# Side-chain substitutions in an antibody against a bacterial cytoplasmic protein

The target is a bacterial cytoplasmic protein: MFKDKTVAAEISALMLEIGAKLDNSVSLVQKSCDESELNTYRSAVGEIMGRMLIDIMNPIYKQHSELKPEQLS

The starting antibody Fv, numbered sequentially along its heavy (H:) and light (L:) chains: VH: EVQLVESGGGLVQPGGSLRLSCAASGFTVSDYDMNWVRQAPGKGLEWVSWIISSIDKIYYADSVKGRFTISRDNAKNSLSLQMNSLRDEDTAVYYCARAFIFADLYLMNVWGQGTTVTVSS VL: DIQMTQSPSSVSASVGDRVTITCRASQGININLAWYQQKPGKAPKFLIYAGIILASGVPSRFSGSGSGTDFTLTISSLQPEDFATYYCLQSLQNPLTFGGGTKVEIK

The predicted pose of the binder on its target:
Amino acid sequence: MFKDKTVAAEISALMLEIGAKLDNSVSLVQKSCDESELNTYRSAVGEIMGRMLIDIMNPIYKQHSELKPEQLS
Amino acid sequence: EVQLVESGGGLVQPGGSLRLSCAASGFTVSDYDMNWVRQAPGKGLEWVSWIISSIDKIYYADSVKGRFTISRDNAKNSLSLQMNSLRDEDTAVYYCARAFIFADLYLMNVWGQGTTVTVSS
Amino acid sequence: DIQMTQSPSSVSASVGDRVTITCRASQGININLAWYQQKPGKAPKFLIYAGIILASGVPSRFSGSGSGTDFTLTISSLQPEDFATYYCLQSLQNPLTFGGGTKVEIK
């Protein structure tokens, strides 16, 4: 996805930023809510992030492996 | 180079105590979730404890609650597991593992070599 | 707790064989599944996350599939270095739970 490395890098950075914000929202629920609410919310976030990883981020990293964060290796 | 090295394993009698350490290099322990995972001889992997750095929340497996305490020492960049009231079933290789979370996906992708705990009469 | 059931518990195979390992969750886990390879006396090695994404340095003969409750790890052409035990891990809910493992042995 994206032959242009500059575009790939910008979209990768956006995906990582959105992921971090979604992580912060899960942390809020984990800290402040009961297990049932946490499990429901985490499942919904997991679906959103699964699509981002599989359909956007992984295709970018297959073509531009140097953009992949060490943490996702 | 990102690396984890466990230490402190040994032979201990039932009811005894042992403290495991995990030294981290190449990253800051307080920036990541850290885990202990164990493996009894000839058995599978069992998750033991998890410390969530961002919210200072700790989880334990039911089998170790009240007996084990996970902690970290930011000055030494290390993770510890204090194990009290040890039982025969606690005999295992203990691994420390770093996890990165990306929107609830849990990437436990950095592991130490393990340290062996043997609980025997 | 989410229980993870791996099958088979062991498989005997020859170099060049196609090997398929399954992992079933007791309830839906979306794509919150990872695969690990472990050789005797060594720490687990991270192979696959999100059910299908290969970790860096993992050979392309490894592939993952599935979502929800049924997940599959496939080795398309078994190599000598692939004889190991394979574990799945669910990470949707606390407690984190591993499957029981699948040992891939030389026939």
């Amino acid at each position: 996805m994206f032959k242009d490395k500059t575009v790939a890098a910008e979209i990768s950075a956006l995906m990582l930023e959105i992921g971090a914000k979604l992580d912060n929202s899960v942390s809020l629920v984990q800290k402040s809510c009961d297990e049932s609410e946490l499990n429901t919310y985490r499942s919904a976030v997991g679906e959103i992030m699964g699509r981002m990883l599989i359909d956007i981020m992984n295709p970018i990293y297959k073509q531009h492996s140097e953009l992949k964060p060490e943490q996702l290796s | 180079e990102v690396q984890l090295v466990e230490s402190g394993g040994g032979l201990v009698q039932p009811g005894g105590s042992l403290r495991l350490s995990c030294a981290a290099s190449g990253f800051t322990v307080s920036d990541y979730d850290m885990n202990w995972v164990r493996q009894a001889p000839g058995k599978g992997l069992e998750w033991v404890s998890w410390i969530i750095s961002s919210i200072d929340k700790i989880y334990y497996a039911d089998s170790v609650k009240g007996r084990f305490t996970i902690s970290r020492d930011n000055a030494k960049n290390s993770l510890s597991l204090q194990m009290n009231s040890l039982r025969d079933e606690d005999t295992a290789v203990y691994y420390c593992a770093r996890a990165f979370i990306f929107a609830d996906l849990y990437l436990m992708n950095v592991w130490g070599q393990g340290t062996t705990v043997t609980v025997s009469s | 707790d989410i229980q993870m059931t791996q099958s088979p518990s062991s498989v005997s195979a020859s170099v060049g064989d196609r090997v398929t390992i399954t992992c079933r969750a007791s309830q839906g886990i979306n794509i919150n599944l990872a695969w690990y390879q472990q050789k005797p006396g060594k720490a687990p090695k991270f192979l696959i996350y999100a059910g299908i994404i290969l970790a860096s340095g993992v050979p392309s003969r490894f592939s993952g599939s599935g979502s929800g409750t049924d997940f599959t790890l496939t080795i398309s052409s078994l190599q000598p270095e692939d004889f190991a035990t394979y574990y799945c891990l669910q990470s949707l809910q606390n407690p984190l739970t591993f499957g029981g493992g699948t040992k891939v042995e030389i026939k």

All structures and outcomes here are computed predictions, and none has been checked by experiment.

## H:L105->A

H:L105, in CDR-H3, rests against target L53 (target residues carry no prefix). Can alanine stand in for it?

Predicted affinity is far lower, and the mutant cannot be placed reliably on the target. Alanine probably leaves a gap that leucine fills.

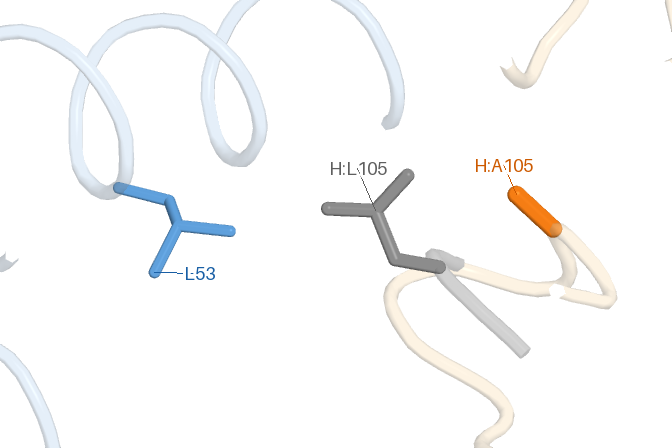
H:L105->A beside L53, with the old side chain gray, the new one orange and the target blue. In every panel, a dashed line is a polar contact in that particular model; the text counts only contacts that most of the models share.

## H:I101->T

H:I101, in the same loop, only grazes D23. What does a polar threonine do here?

Predicted binding is essentially unchanged. Threonine is just as peripheral, which may explain the tolerance.

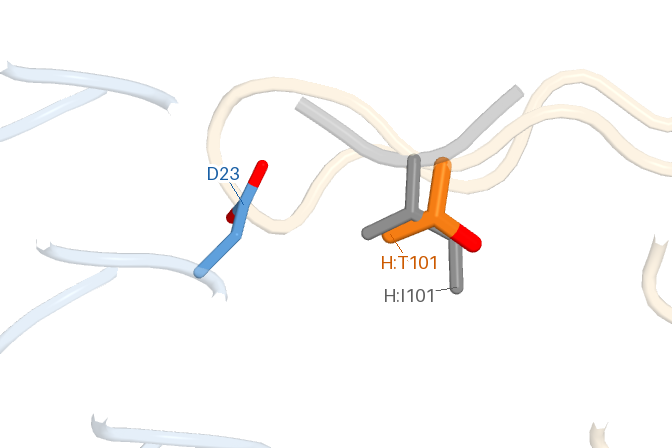
H:I101->T near target D23.

## L:I31->L

In CDR-L1, L:I31 lies against G50 and I54. Does its branching pattern matter?

The modelled interaction holds steady. Leucine covers the same residues, apparently offering an equivalent nonpolar surface.

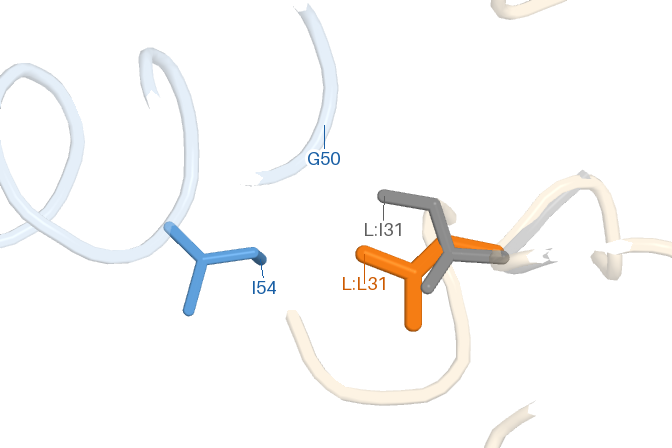
L:I31->L with target G50 and I54.

## H:I52->V

H:I52, in CDR-H2, brushes Q30. What if it loses a carbon?

Predicted affinity stays about level. Valine also skims Q30, so there seems little contact to lose.

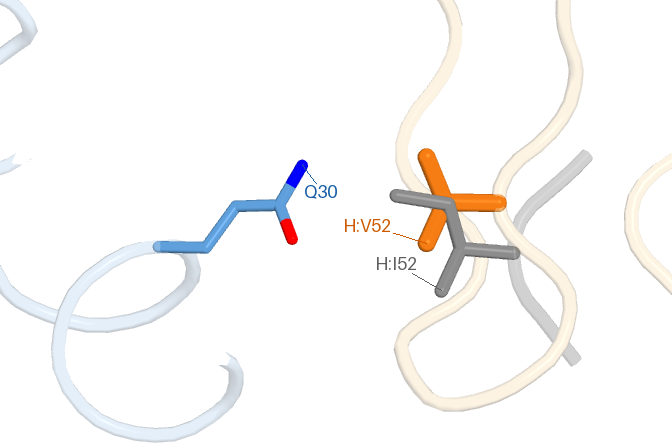
H:I52->V near target Q30.

## H:A103->D

H:A103, in CDR-H3, touches M49 and hydrogen-bonds to D23 through its backbone. How does aspartate fare?

The substitution is computed to be strongly unfavorable, and no dependable pose emerges. A carboxylate is probably costly between nonpolar M49 and acidic D23.

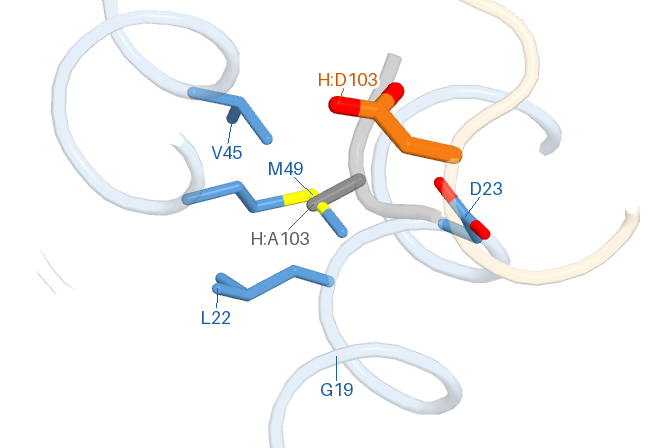
H:A103->D among target G19, D23 and M49.

## L:Y49->W

Framework residue L:Y49 leans on target L72 and hydrogen-bonds to its backbone. Can tryptophan take over?

Predicted binding is reduced, and the mutant's placement is uncertain. The larger ring may fit poorly, and it lacks tyrosine's hydroxyl.

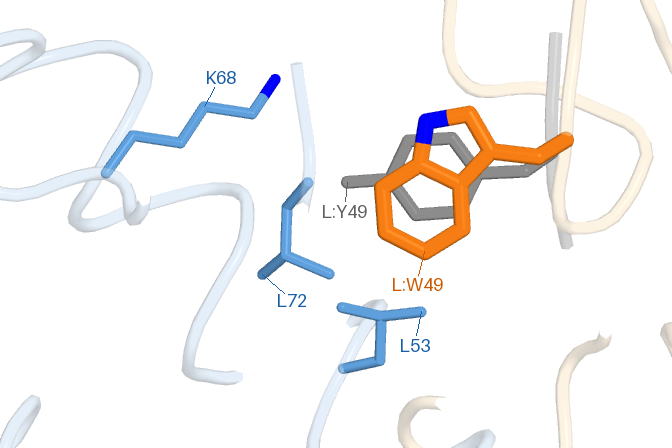
L:Y49->W with target L53, K68 and L72.

## H:D104->N

H:D104, in CDR-H3, lies against R42 in a salt bridge, while its backbone hydrogen-bonds to D23. What happens when the acid becomes an amide?

Predicted affinity increases sharply, and this mutant replaces the starting design as the incumbent, the basis for subsequent substitutions and comparisons. Asparagine keeps the D23 bond, hydrogen-bonds to both the side chain and backbone of R42, and touches G46. Elsewhere, H:N109 loses its bond to the Q71 backbone and L:Y49 its packing against L72.

Unlike a carboxylate, an amide both donates and accepts hydrogen bonds. That, and removing a negative charge near D23, plausibly outweighs the lost salt bridge.

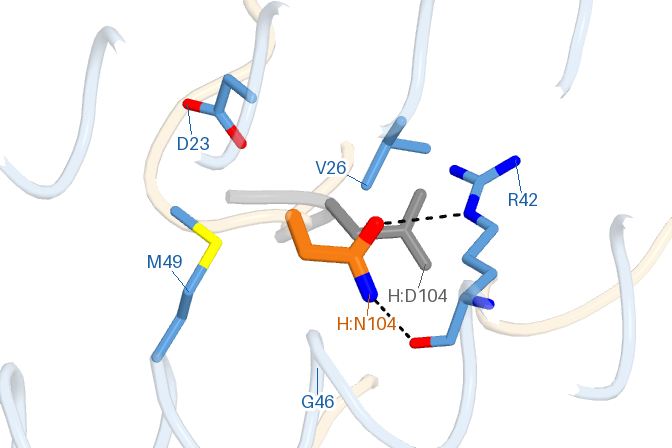
H:D104->N among target D23, R42 and G46.

## H:Y59->P

H:Y59, in CDR-H2, hydrogen-bonds to Q30. What does proline do in its place?

The modelled interaction gets much weaker. Proline makes no lasting target contact, H:I55 leaves K31, and L:N30 loses its bond to the S43 backbone, although L:Y49 regains its L72 packing. Lost reach is a likely cause, perhaps compounded by backbone strain.

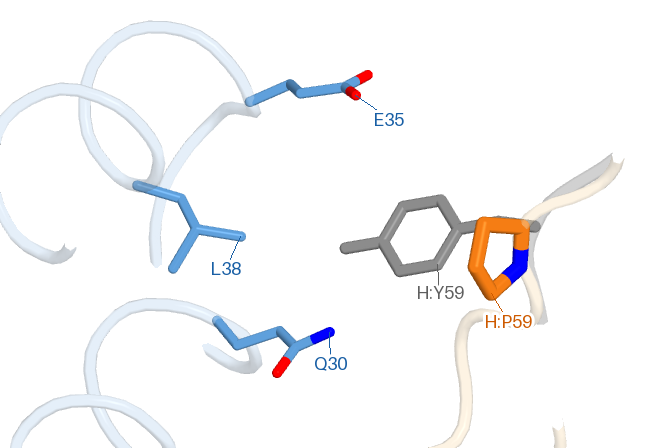
H:Y59->P with target Q30, E35 and L38.

## H:I55->G

H:I55, also in CDR-H2, sits against Q30 and K31. Is its side chain needed?

Predicted affinity is far lower without it. Glycine has no stable contact, and a restored bond from H:N109 to Q71 does not compensate. Isoleucine probably braces the loop against the aliphatic parts of Q30 and K31.

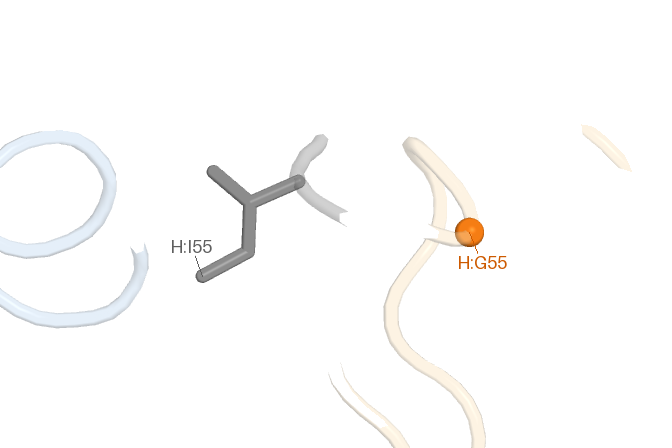
H:I55->G, with the old binder overlaid on the new pose and no target residue near enough to draw.

## H:Y59->T

Tyrosine H:Y59 still bonds to Q30 in the incumbent. Can threonine's hydroxyl do that job?

Predicted binding is greatly reduced. Threonine forms no persistent target contact, presumably because its hydroxyl sits too close to the backbone to span the gap.

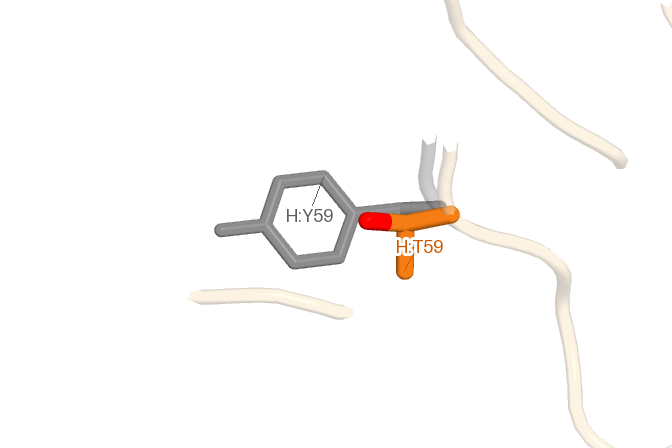
H:Y59->T, with the old binder superimposed on the new pose and no target residue within drawing range.

## H:F102->Y

H:F102, in CDR-H3, nestles against target L16, M57 and L72. What does adding a hydroxyl change?

Predicted affinity decreases. Tyrosine keeps M57 and L72, bonds to the M15 backbone, and trades L16 for G19, M49 and L53. H:N109 and L:Y49 recover their lost contacts, while L:I31 leaves I54. These contacts do not readily explain the decline, though burying a polar group may carry a cost.

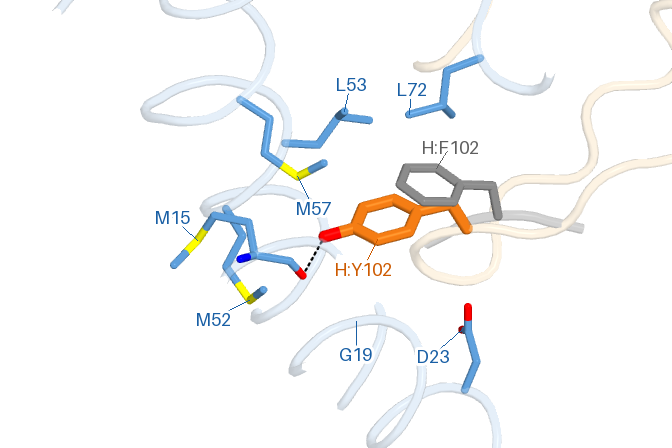
H:F102->Y among target M15, G19, L53, M57 and L72.

## H:N104->R

H:N104 hydrogen-bonds to D23 and R42 and touches G46. How does a positive charge compare?

Arginine is computed to be highly unfavorable, with no trustworthy pose. It probably crowds the site and repels R42. Together with the aspartate result, this suggests a preference for a compact, neutral side chain.

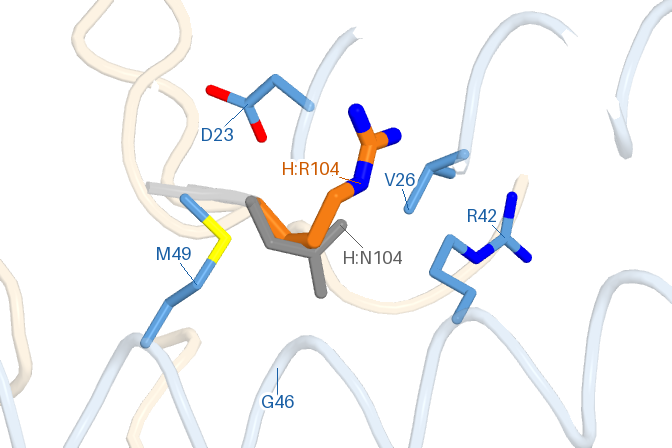
H:N104->R among target D23, R42 and G46.

## L:I31->T

L:I31 covers G50 and I54. Will a smaller, polar side chain serve?

The modelled interaction gets weaker. Threonine retains only I54, which L:I53 stops touching, although H:K57 gains a bond to the Q30 backbone and L:Y49 packs against L72 again. A hydroxyl likely suits this nonpolar patch poorly.

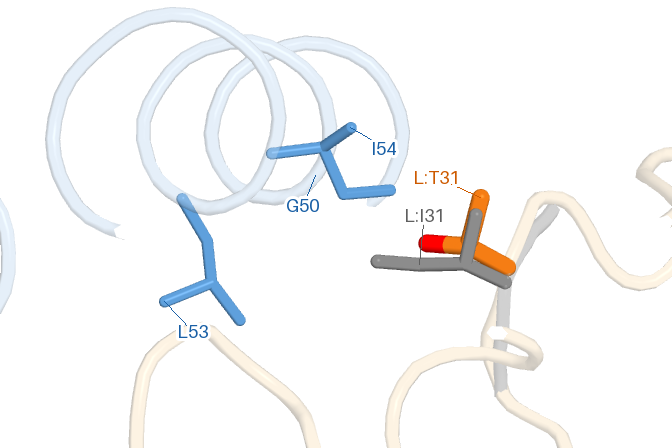
L:I31->T with target G50, L53 and I54.

## H:A103->F

H:A103 offers M49 just a methyl group, alongside its backbone bond to D23. What happens with an aromatic ring here?

Predicted affinity is much higher, and this mutant becomes the incumbent. Phenylalanine preserves the D23 bond and contacts L16, G19, M49, M52 and M57. Its neighbors adjust: H:F102 exchanges M57 for P69, H:N104 gains M49, and L:Y49 packs against L72 instead of hydrogen-bonding to it.

The ring appears to fill a methionine-rich hydrophobic pocket that alanine leaves mostly empty. Such a pocket would also account for aspartate's poor showing.

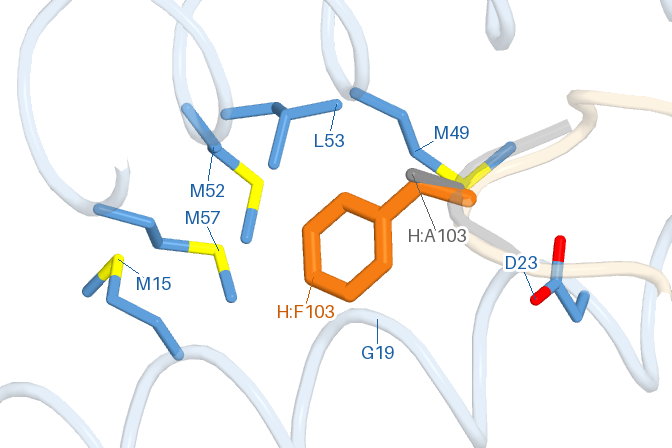
H:A103->F among target G19, D23, M49, M52 and M57.

## L:S91->D

L:S91, in CDR-L3, hydrogen-bonds to R42 through its backbone. Does an acidic side chain make a difference?

Predicted binding is about the same. The bond persists and no salt bridge appears, suggesting that the backbone does the work.

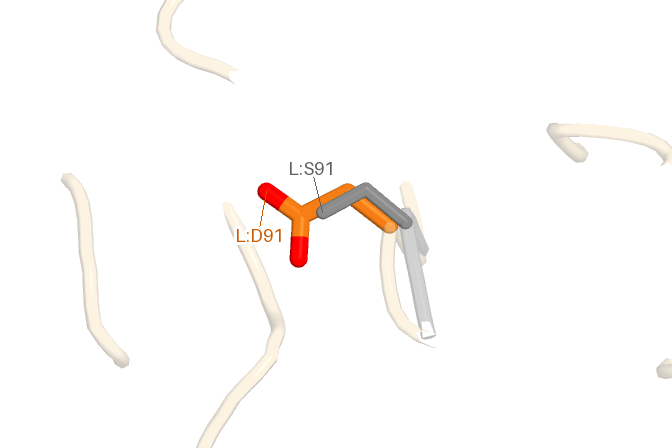
L:S91->D, with no target residue close enough to draw.

## H:Y59->K

In the incumbent, H:Y59 now hydrogen-bonds to both Q30 and E35. Can lysine replace it?

Predicted affinity barely moves, so tyrosine stays. Lysine forms a salt bridge with E35, while H:K57 gains a bond to the Q30 backbone and H:I52 loses its packing on Q30. Unlike proline and threonine, tested on the earlier incumbent, lysine seems long enough to reach a polar partner.

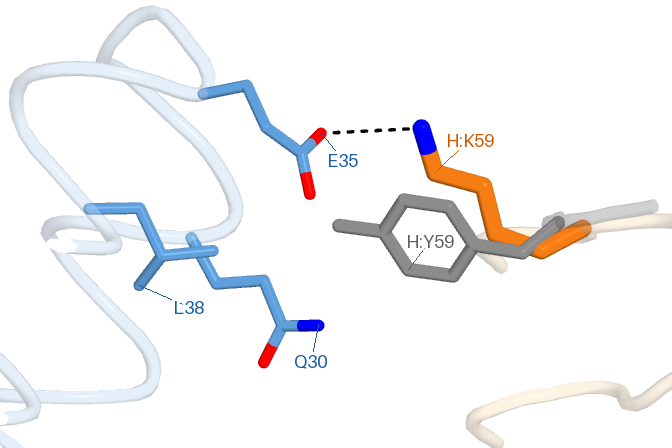
H:Y59->K with target Q30, E35 and L38.

## H:F102->D

H:F102 now contacts target L16, P69 and L72. What if a small acid replaces the ring?

Predicted affinity decreases steeply. Aspartate keeps only L72 of those partners and sits near the like-charged D23. L:Y49 regains its L72 backbone bond, and H:I52 loses its Q30 packing. Repulsion and lost hydrophobic contact probably both contribute.

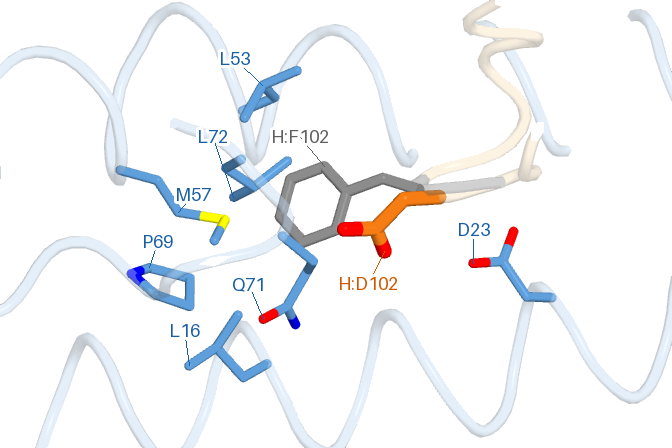
H:F102->D among target L16, D23, P69 and L72.

## L:I31->V

L:I31 now rests on G50. How does the shorter valine do?

The modelled interaction is about as strong, and the incumbent stands. Valine touches I54 instead. Since it resembles threonine in shape, polarity seems to matter more than size here, although the two were tested on different incumbents.

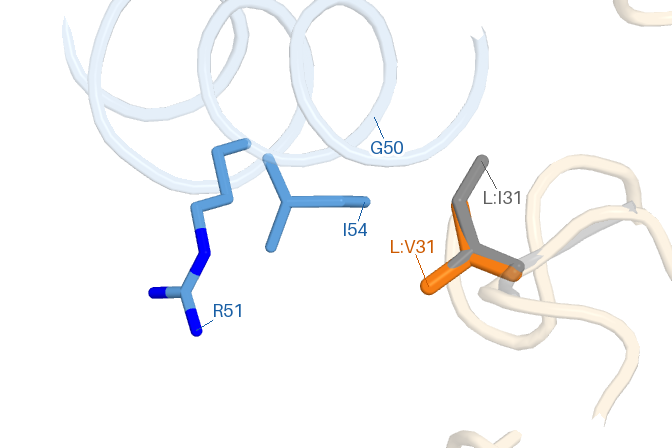
L:I31->V with target G50, R51 and I54.

## The final design

The best design carries H:A103->F/H:D104->N, and its predicted affinity is far higher than the starting design's, with a confidently modelled interface.

Its sequence: VH: EVQLVESGGGLVQPGGSLRLSCAASGFTVSDYDMNWVRQAPGKGLEWVSWIISSIDKIYYADSVKGRFTISRDNAKNSLSLQMNSLRDEDTAVYYCARAFIFFNLYLMNVWGQGTTVTVSS VL: DIQMTQSPSSVSASVGDRVTITCRASQGININLAWYQQKPGKAPKFLIYAGIILASGVPSRFSGSGSGTDFTLTISSLQPEDFATYYCLQSLQNPLTFGGGTKVEIK

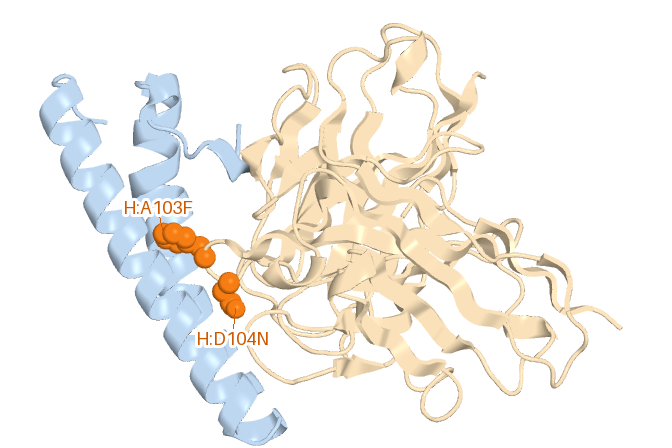
The final complex, with the target pale blue, the binder pale orange and the H:A103->F/H:D104->N side chains as orange spheres.

## What this target wants from a binder

The predictions favor a CDR-H3 that pairs hydrophobic bulk with neutral hydrogen bonding. Phenylalanine at H:103 reaches target L16, M49, M52 and M57, phenylalanine at H:102 covers L16, P69 and L72, and asparagine at H:104 engages R42. The backbones of H:103 and H:104 bond to D23. Leucine is strongly preferred to alanine at H:105 in the starting design, though it is not among the final design's main contacts.

Around that core, they favor isoleucine at H:55 against Q30 and K31, and a long side chain with a polar tip, tyrosine or lysine, at H:59 near E35. The light chain does best with isoleucine, leucine or valine at L:31, and tyrosine over tryptophan at L:49.

The predictions argue against acids at H:102 through H:104, arginine at H:104, hydroxyls at H:102 or L:31, and cutting back H:55, H:59 or H:105.